Designing a nanobody against an Oceanimonas universal stress protein

A leucine on one of the target's strands marks this site, offering a binder both a hydrophobic side chain and backbone hydrogen bonds. The target is a universal stress protein from Oceanimonas, or possibly one domain of it.

Target: MSVITHILYATDFSDGAAEAAALARDLAEVHGARLHLLHVITELDDRHRRGIPASVMEAFVKEVKTQAMADLHSFQRRYFQGLENQLTTELRLGHSADEILASATETGASLIVLGTRSRRGMEKWLIGSTAERVLRQSALPVLTVPKRS

Starting nanobody: QVQLQESGGGLVAAGGSLRLSCAASGNTSGLDVMGWYRQAPGKERELVASITSGGSTKYADSVKGRFTISRDNAKNTVYLAMASLKPEDTAVYYCAAILDLSRGRPYGYIHITEYWGQGTQVTVSS

Modelled complex:
Amino acid sequence: MSVITHILYATDFSDGAAEAAALARDLAEVHGARLHLLHVITELDDRHRRGIPASVMEAFVKEVKTQAMADLHSFQRRYFQGLENQLTTELRLGHSADEILASATETGASLIVLGTRSRRGMEKWLIGSTAERVLRQSALPVLTVPKRS
Amino acid sequence: QVQLQESGGGLVAAGGSLRLSCAASGNTSGLDVMGWYRQAPGKERELVASITSGGSTKYADSVKGRFTISRDNAKNTVYLAMASLKPEDTAVYYCAAILDLSRGRPYGYIHITEYWGQGTQVTVSS
Repeated sequence: MSVITHILYATDFSDGAAEAAALARDLAEVHGARLHLLHVITELDDRHRRGIPASVMEAFVKEVKTQAMADLHSFQRRYFQGLENQLTTELRLGHSADEILASATETGASLIVLGTRSRRGMEKWLIGSTAERVLRQSALPVLTVPKRS
Repeated sequence: QVQLQESGGGLVAAGGSLRLSCAASGNTSGLDVMGWYRQAPGKERELVASITSGGSTKYADSVKGRFTISRDNAKNTVYLAMASLKPEDTAVYYCAAILDLSRGRPYGYIHITEYWGQGTQVTVSS
């Protein structure tokens, strides 16, 4: 029985996502593990919404939700086609590391997979703030996948 | 965790009919949309039909008038009645369910989970 049974893969749809997605897919296939694809929306800041009528905010949130779900479906089709019976997708709003850790607990993940971001013209192993925070706070194994180019 | 169990696929002659079903089990709190997608060899997966818990339906243009989606909320089961089947309807049909835990929450709360079935093959012979 494999130690890896449930893989949480969190993506922000960035340039480095292809490498992380490919590895998450390989691990899910090799271990027969369930794959949980998570995206966390972080661009809705409550402080920016002060003074906006509730009806206007509700319409804005609905549009953001709709677009993010469309982006998740496109990402799933591109990288995870053929894994539908092992795959769950999830969309959350919040602070990315906090929501990643909460999702991992709630889904019973045994491994978290993240991409790392390298800034243009910077060292390839520079870890972004989300990955760093997840690495520091996770009780689970965390696999960080650097961008190749 | 939600599991989706599909049934009703198979081989049928052109012009024939099939009825697909998909039952959701497990923790179905927040279950909102259920529906069917299909994928033919070498093609992208496409929405066929969906239905909300309130009964609102959506259909792909290619199946309008031939396919009917319906739902039994007490059994958490969705059905796709397929009539006047054509060879181009040949595909693997996947059940999907969306759980929206955002509903009835403040506008700054988003939590949506989507589950997929294993797929059932529909083959329409000429």

Numbering is sequential along each chain. That leucine is L91. The binder's CDR3 loop runs alongside it, with I110, I112 and E114 pairing backbone to backbone with the target's L93, L91 and T89. All mutations below lie in CDR3. Every structure and every effect on binding comes from a predictive model, and none is measured.

What happens when the starting design takes D100→Y and E114→L?

Prediction: The calculation strongly disfavors the pair. D100 forms a salt bridge with the target's K65, and E114 hydrogen-bonds to its H73. Losing both acids may matter, but the mutant has no reliable pose to inspect.

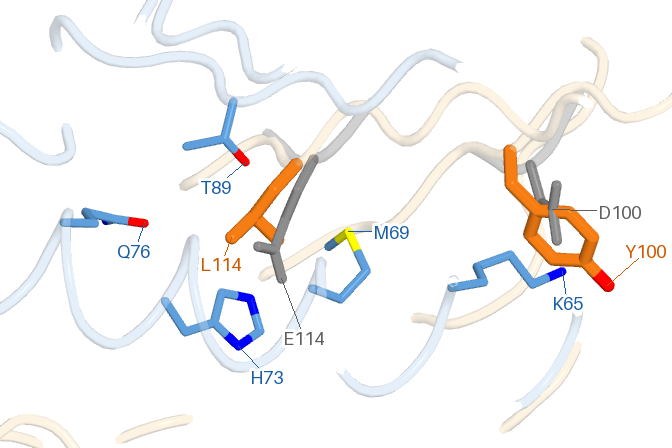
D100→Y and E114→L overlaid on the earlier pose near target K65 and H73, with old side chains gray, new ones orange and target residues blue. These views use one predicted model apiece and draw its polar contacts as dashes; the discussion ignores those that don't recur across predictions.

How does the starting design take T113→S with Y115→E?

Prediction: The modelled interface deteriorates sharply. T113 only grazes the target's strand, while Y115 rests against its T88. Trading that ring for a charge plausibly removes useful packing, though the model cannot place this design with confidence.

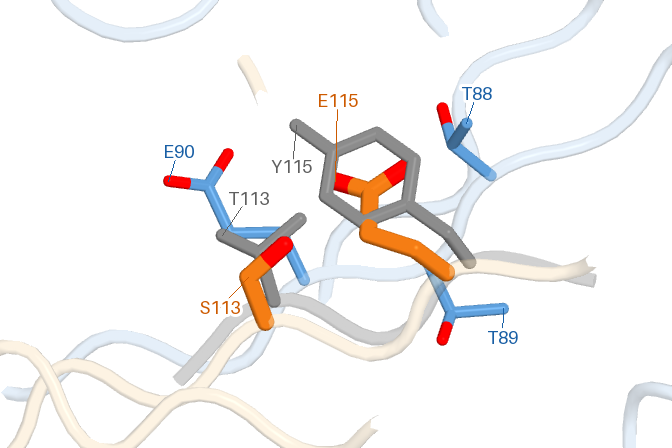
T113→S and Y115→E beside target T88, T89 and E90.

What about D100→E with I112→V?

Prediction: This design is heavily disfavored, and its pose is uncertain. Glutamate keeps the charge that meets the target's K65 but lengthens its reach. Valine shortens a side chain nestled among target K65, M69 and L91. Either could upset a close fit.

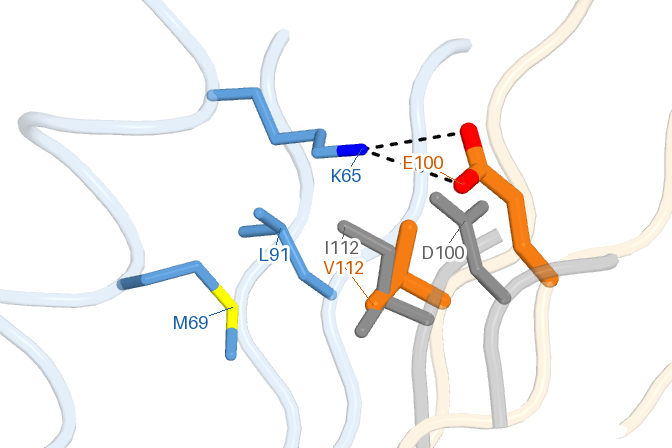
D100→E and I112→V near target K65, M69 and L91.

Suppose G108→S comes with Y115→R?

Prediction: Again the modelled interface deteriorates greatly, with no dependable pose. Serine restricts a glycine that hardly meets the target, and arginine replaces the ring against target T88 with a charge. Neither mutation can be blamed separately.

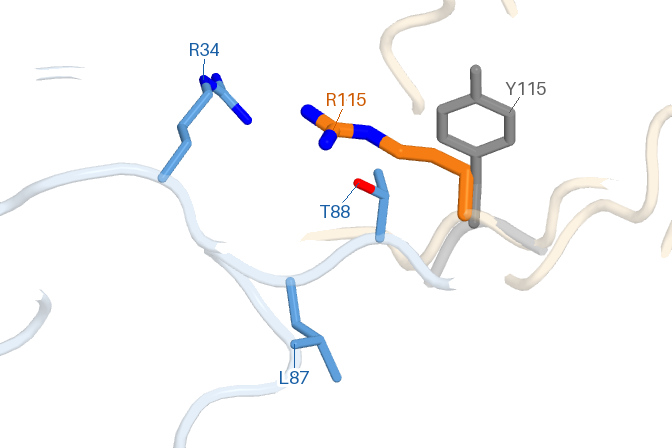
Y115→R near target R34, L87 and T88.

What do Y109→F, I110→V and H111→R do together?

Prediction: The calculation favors them, and this design becomes the running best. R111 gives up histidine's hydrogen bond to target E90 but forms a salt bridge with E106, which may offset lying near the positive R92. V110 loses target V61 and gains R92, keeping K65, L91 and the backbone bond to L93. Position 109 goes from brushing L93 to having no stable contact. The salt bridge is an appealing explanation, but the mutations share the credit.

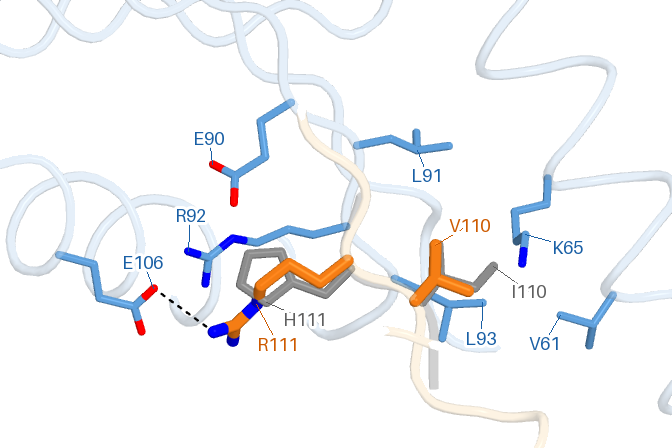
I110→V and H111→R among target L91, R92, L93 and E106.

How does the running best respond to I112→M and E114→S?

Prediction: The modelled interface deteriorates. M112 meets the same target residues as isoleucine, and S114 adds hydrogen bonds to target H73 and T89. The binder's framework Y94 loses target E84, but overall the contacts do not explain the decline.

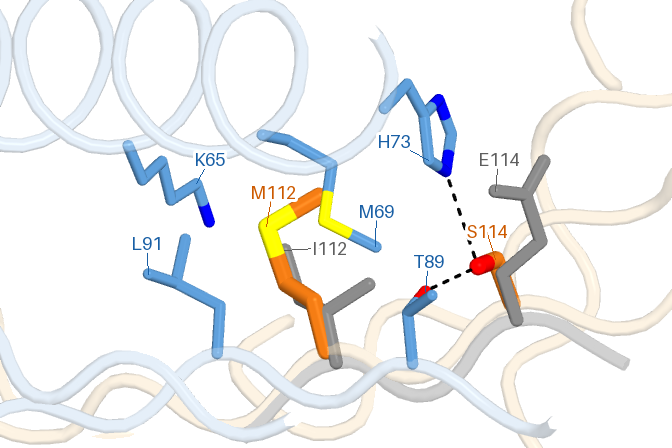
I112→M and E114→S near target M69, H73, T89 and L91.

What follows from V110→I, R111→P and E114→M?

Prediction: The design is strongly disfavored and has no trustworthy pose. Isoleucine restores the starting residue, and methionine removes an acid. Proline cannot make the salt bridge to target E106, and it may distort the backbone where CDR3 pairs with the target's strand.

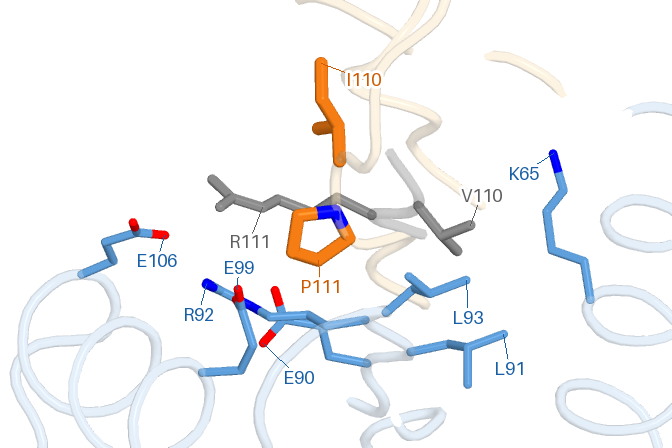
V110→I and R111→P overlaid on the earlier pose near target R92, L93 and E106.

And Y107→A, T113→I and E114→M?

Prediction: The calculation disfavors this combination. Y107 lies against M57 and E58 on a target helix, whereas alanine reaches only E58. I113 gains packing against target E90, and M114 keeps the backbone bond to T89. The lost hydrophobic contact or the lost acid may outweigh that gain.

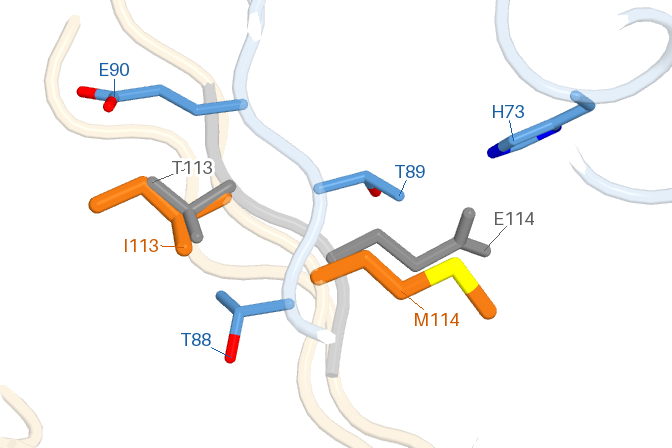
T113→I and E114→M beside target H73, T89 and E90.

What if T113→I is paired with Y107→L?

Prediction: The modelled interface improves, making this the running best. Leucine keeps tyrosine's contacts with target M57 and E58. I113 settles against E90, which threonine only skimmed, and the binder's R111 gains a salt bridge to E90. Since I113 appears in both designs, the previous decline probably comes from A107, M114 or both.

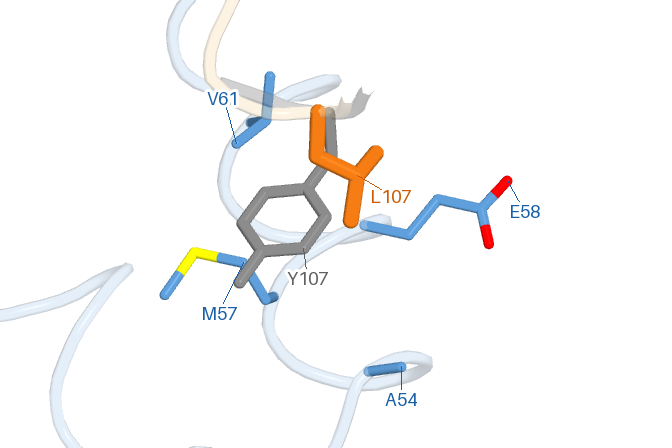
Y107→L facing target A54, M57, E58 and V61.

Where do L107→F and G108→W lead?

Prediction: They are favored, and both are carried into the running best. F107 keeps target M57 and E58 and adds A54 and V61, a largely hydrophobic patch that should suit a nonpolar ring. W108, like glycine, merely brushes L93. The contacts point to F107, although tryptophan could also shape the loop.

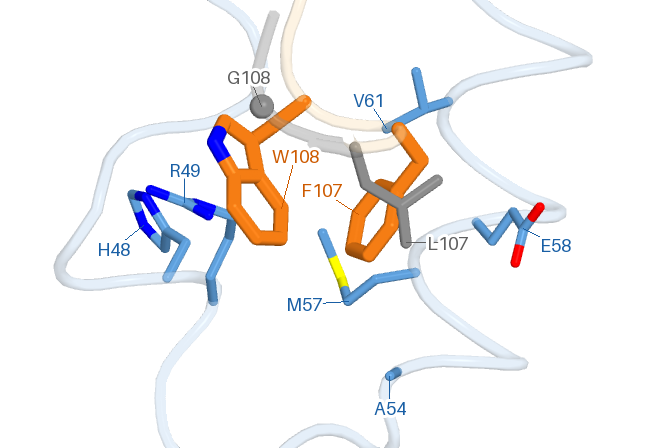
L107→F and G108→W near target R49, A54, M57 and V61.

What becomes of this design with R111→Y and E114→Y?

Prediction: Its modelled interface deteriorates markedly. Y111 hydrogen-bonds to target R92 and E106 but forfeits the salt bridges to E90 and E106. Y114 still touches target H73, without the hydrogen bond that glutamate makes in the running best. The binder's framework R45 also loses its bonds to target Q76 and Q81. Neutral rings seem poor substitutes for at least one of these charges.

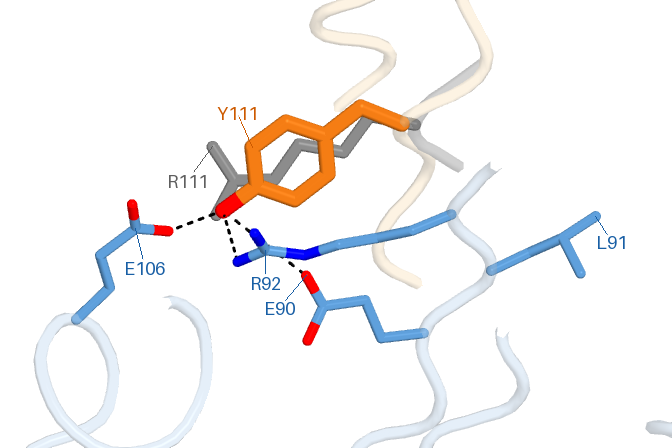
R111→Y among target E90, R92 and E106.

How do F107→Y and E114→D fare?

Prediction: They are strongly disfavored. Y107 swaps target A54 for L44, D114 keeps glutamate's contacts, and the binder's R45 loses its bond to target Q81. The added hydroxyl or shorter acid may strain the fit, but such modest contact changes hardly explain so large a drop.

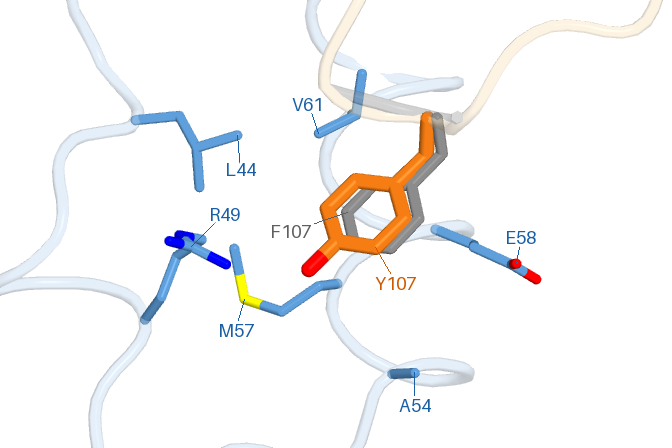
F107→Y near target L44, A54, M57 and V61.

What is the effect of W108→L with E114→Y?

Prediction: The modelled interface deteriorates substantially. L108 gains contact with target R49, while Y114 leaves H73 for M69. As in the other Y114 design, the binder's R45 loses target Q76 and Q81, suggesting that a ring at 114 shifts the framework.

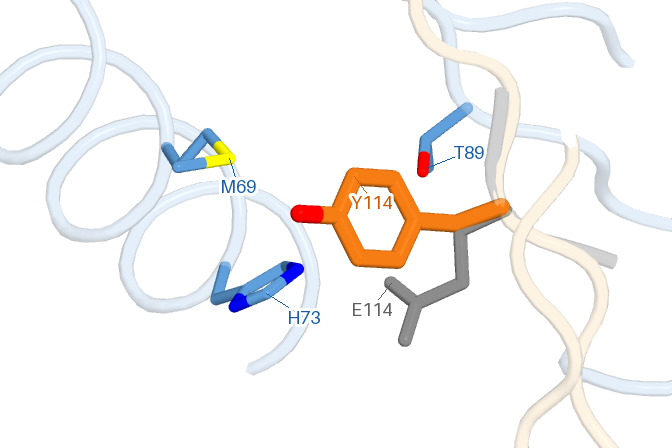
E114→Y beside target M69, H73 and T89.

What about F107→G, W108→F and V110→A?

Prediction: The calculation weighs heavily against them. G107 lets go of the target helix, and A110 no longer reaches target L91. F108 now meets E43, R49, M57, V61 and L93 on the target, but this apparently cannot replace the packing lost on either side.

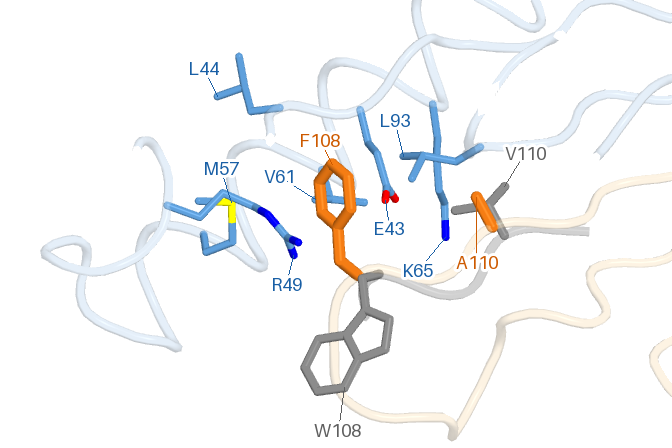
W108→F and V110→A near target R49, M57, V61 and L93.

How does the running best take F107→P and R111→P?

Prediction: This design is severely disfavored, and no convincing pose emerges. The prolines remove the ring on the target helix and the charge that pairs with target E90 and E106. They probably also constrain the loop.

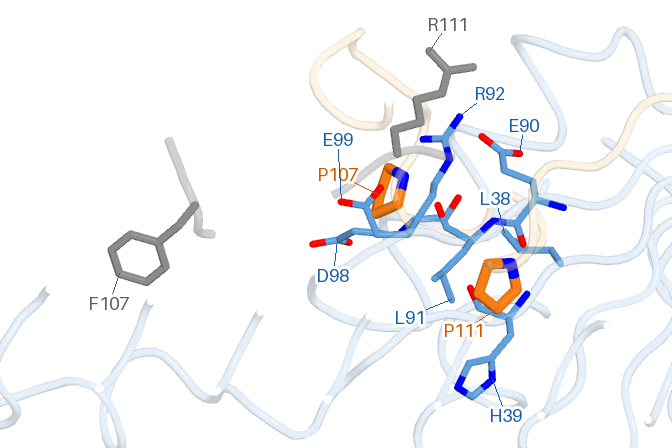
F107→P and R111→P overlaid on the earlier pose near target E90, L91 and R92.

What results from W108→G, I113→T and E114→M?

Prediction: The modelled interface deteriorates by a wide margin. G108 remains as peripheral as tryptophan, T113 gives up close packing against target E90, and M114 loses H73. The binder's R45 also lets go of Q76 and Q81. These losses may add up, but their shares are unknown.

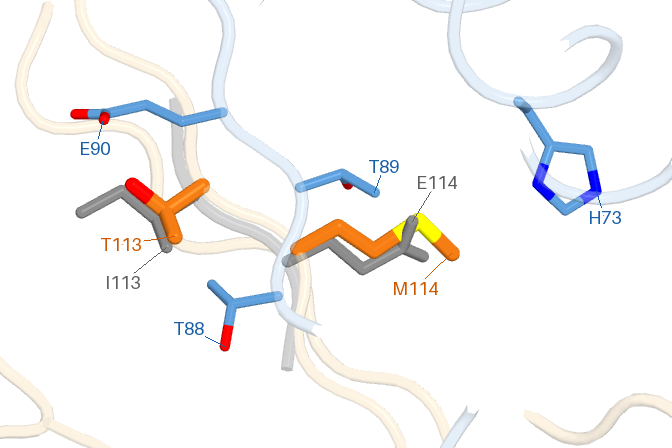
I113→T and E114→M beside target H73, T89 and E90.

The best design overall carries Y107→F, G108→W, Y109→F, I110→V, H111→R and T113→I. The calculation strongly favors it over the start and models its interface with confidence.

Final nanobody: QVQLQESGGGLVAAGGSLRLSCAASGNTSGLDVMGWYRQAPGKERELVASITSGGSTKYADSVKGRFTISRDNAKNTVYLAMASLKPEDTAVYYCAAILDLSRGRPFWFVRIIEYWGQGTQVTVSS

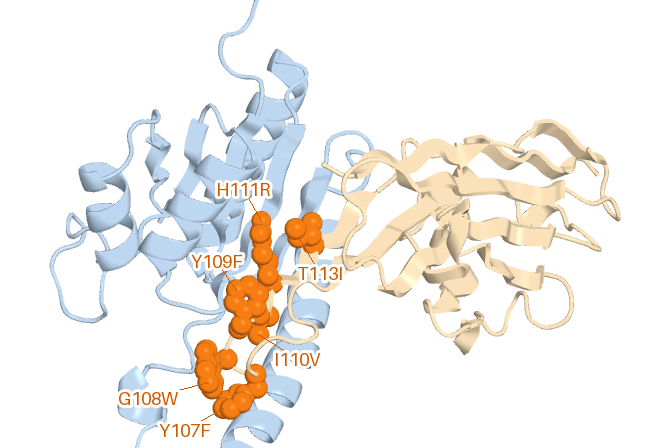
The final complex, with the target pale blue, the binder pale orange and side chains that differ from the start as orange spheres.

So what does this target want from a binder?

The predictions favor a CDR3 whose positions 110, 112 and 114 pair with the backbone of target L93, L91 and T89. Branched hydrophobic side chains suit this stretch: V110 and I112 against target K65 and L91, and I113 against E90. Between them, a long positive side chain at 111 reaches target E90 and E106. A large nonpolar residue at 107, preferably phenylalanine, covers the helix from A54 to V61. Glutamate at 114 meets target H73, and tyrosine at 115 rests on T88. The binder's framework adds salt bridges from E44 to target R77 and from R45 to target E84.

The predictions argue against proline at 111, tiny residues at 107, charges at 115 and replacing D100 or E114. Every design that replaces E114 is disfavored, though each also carries another mutation, so these preferences remain inferences from combined changes.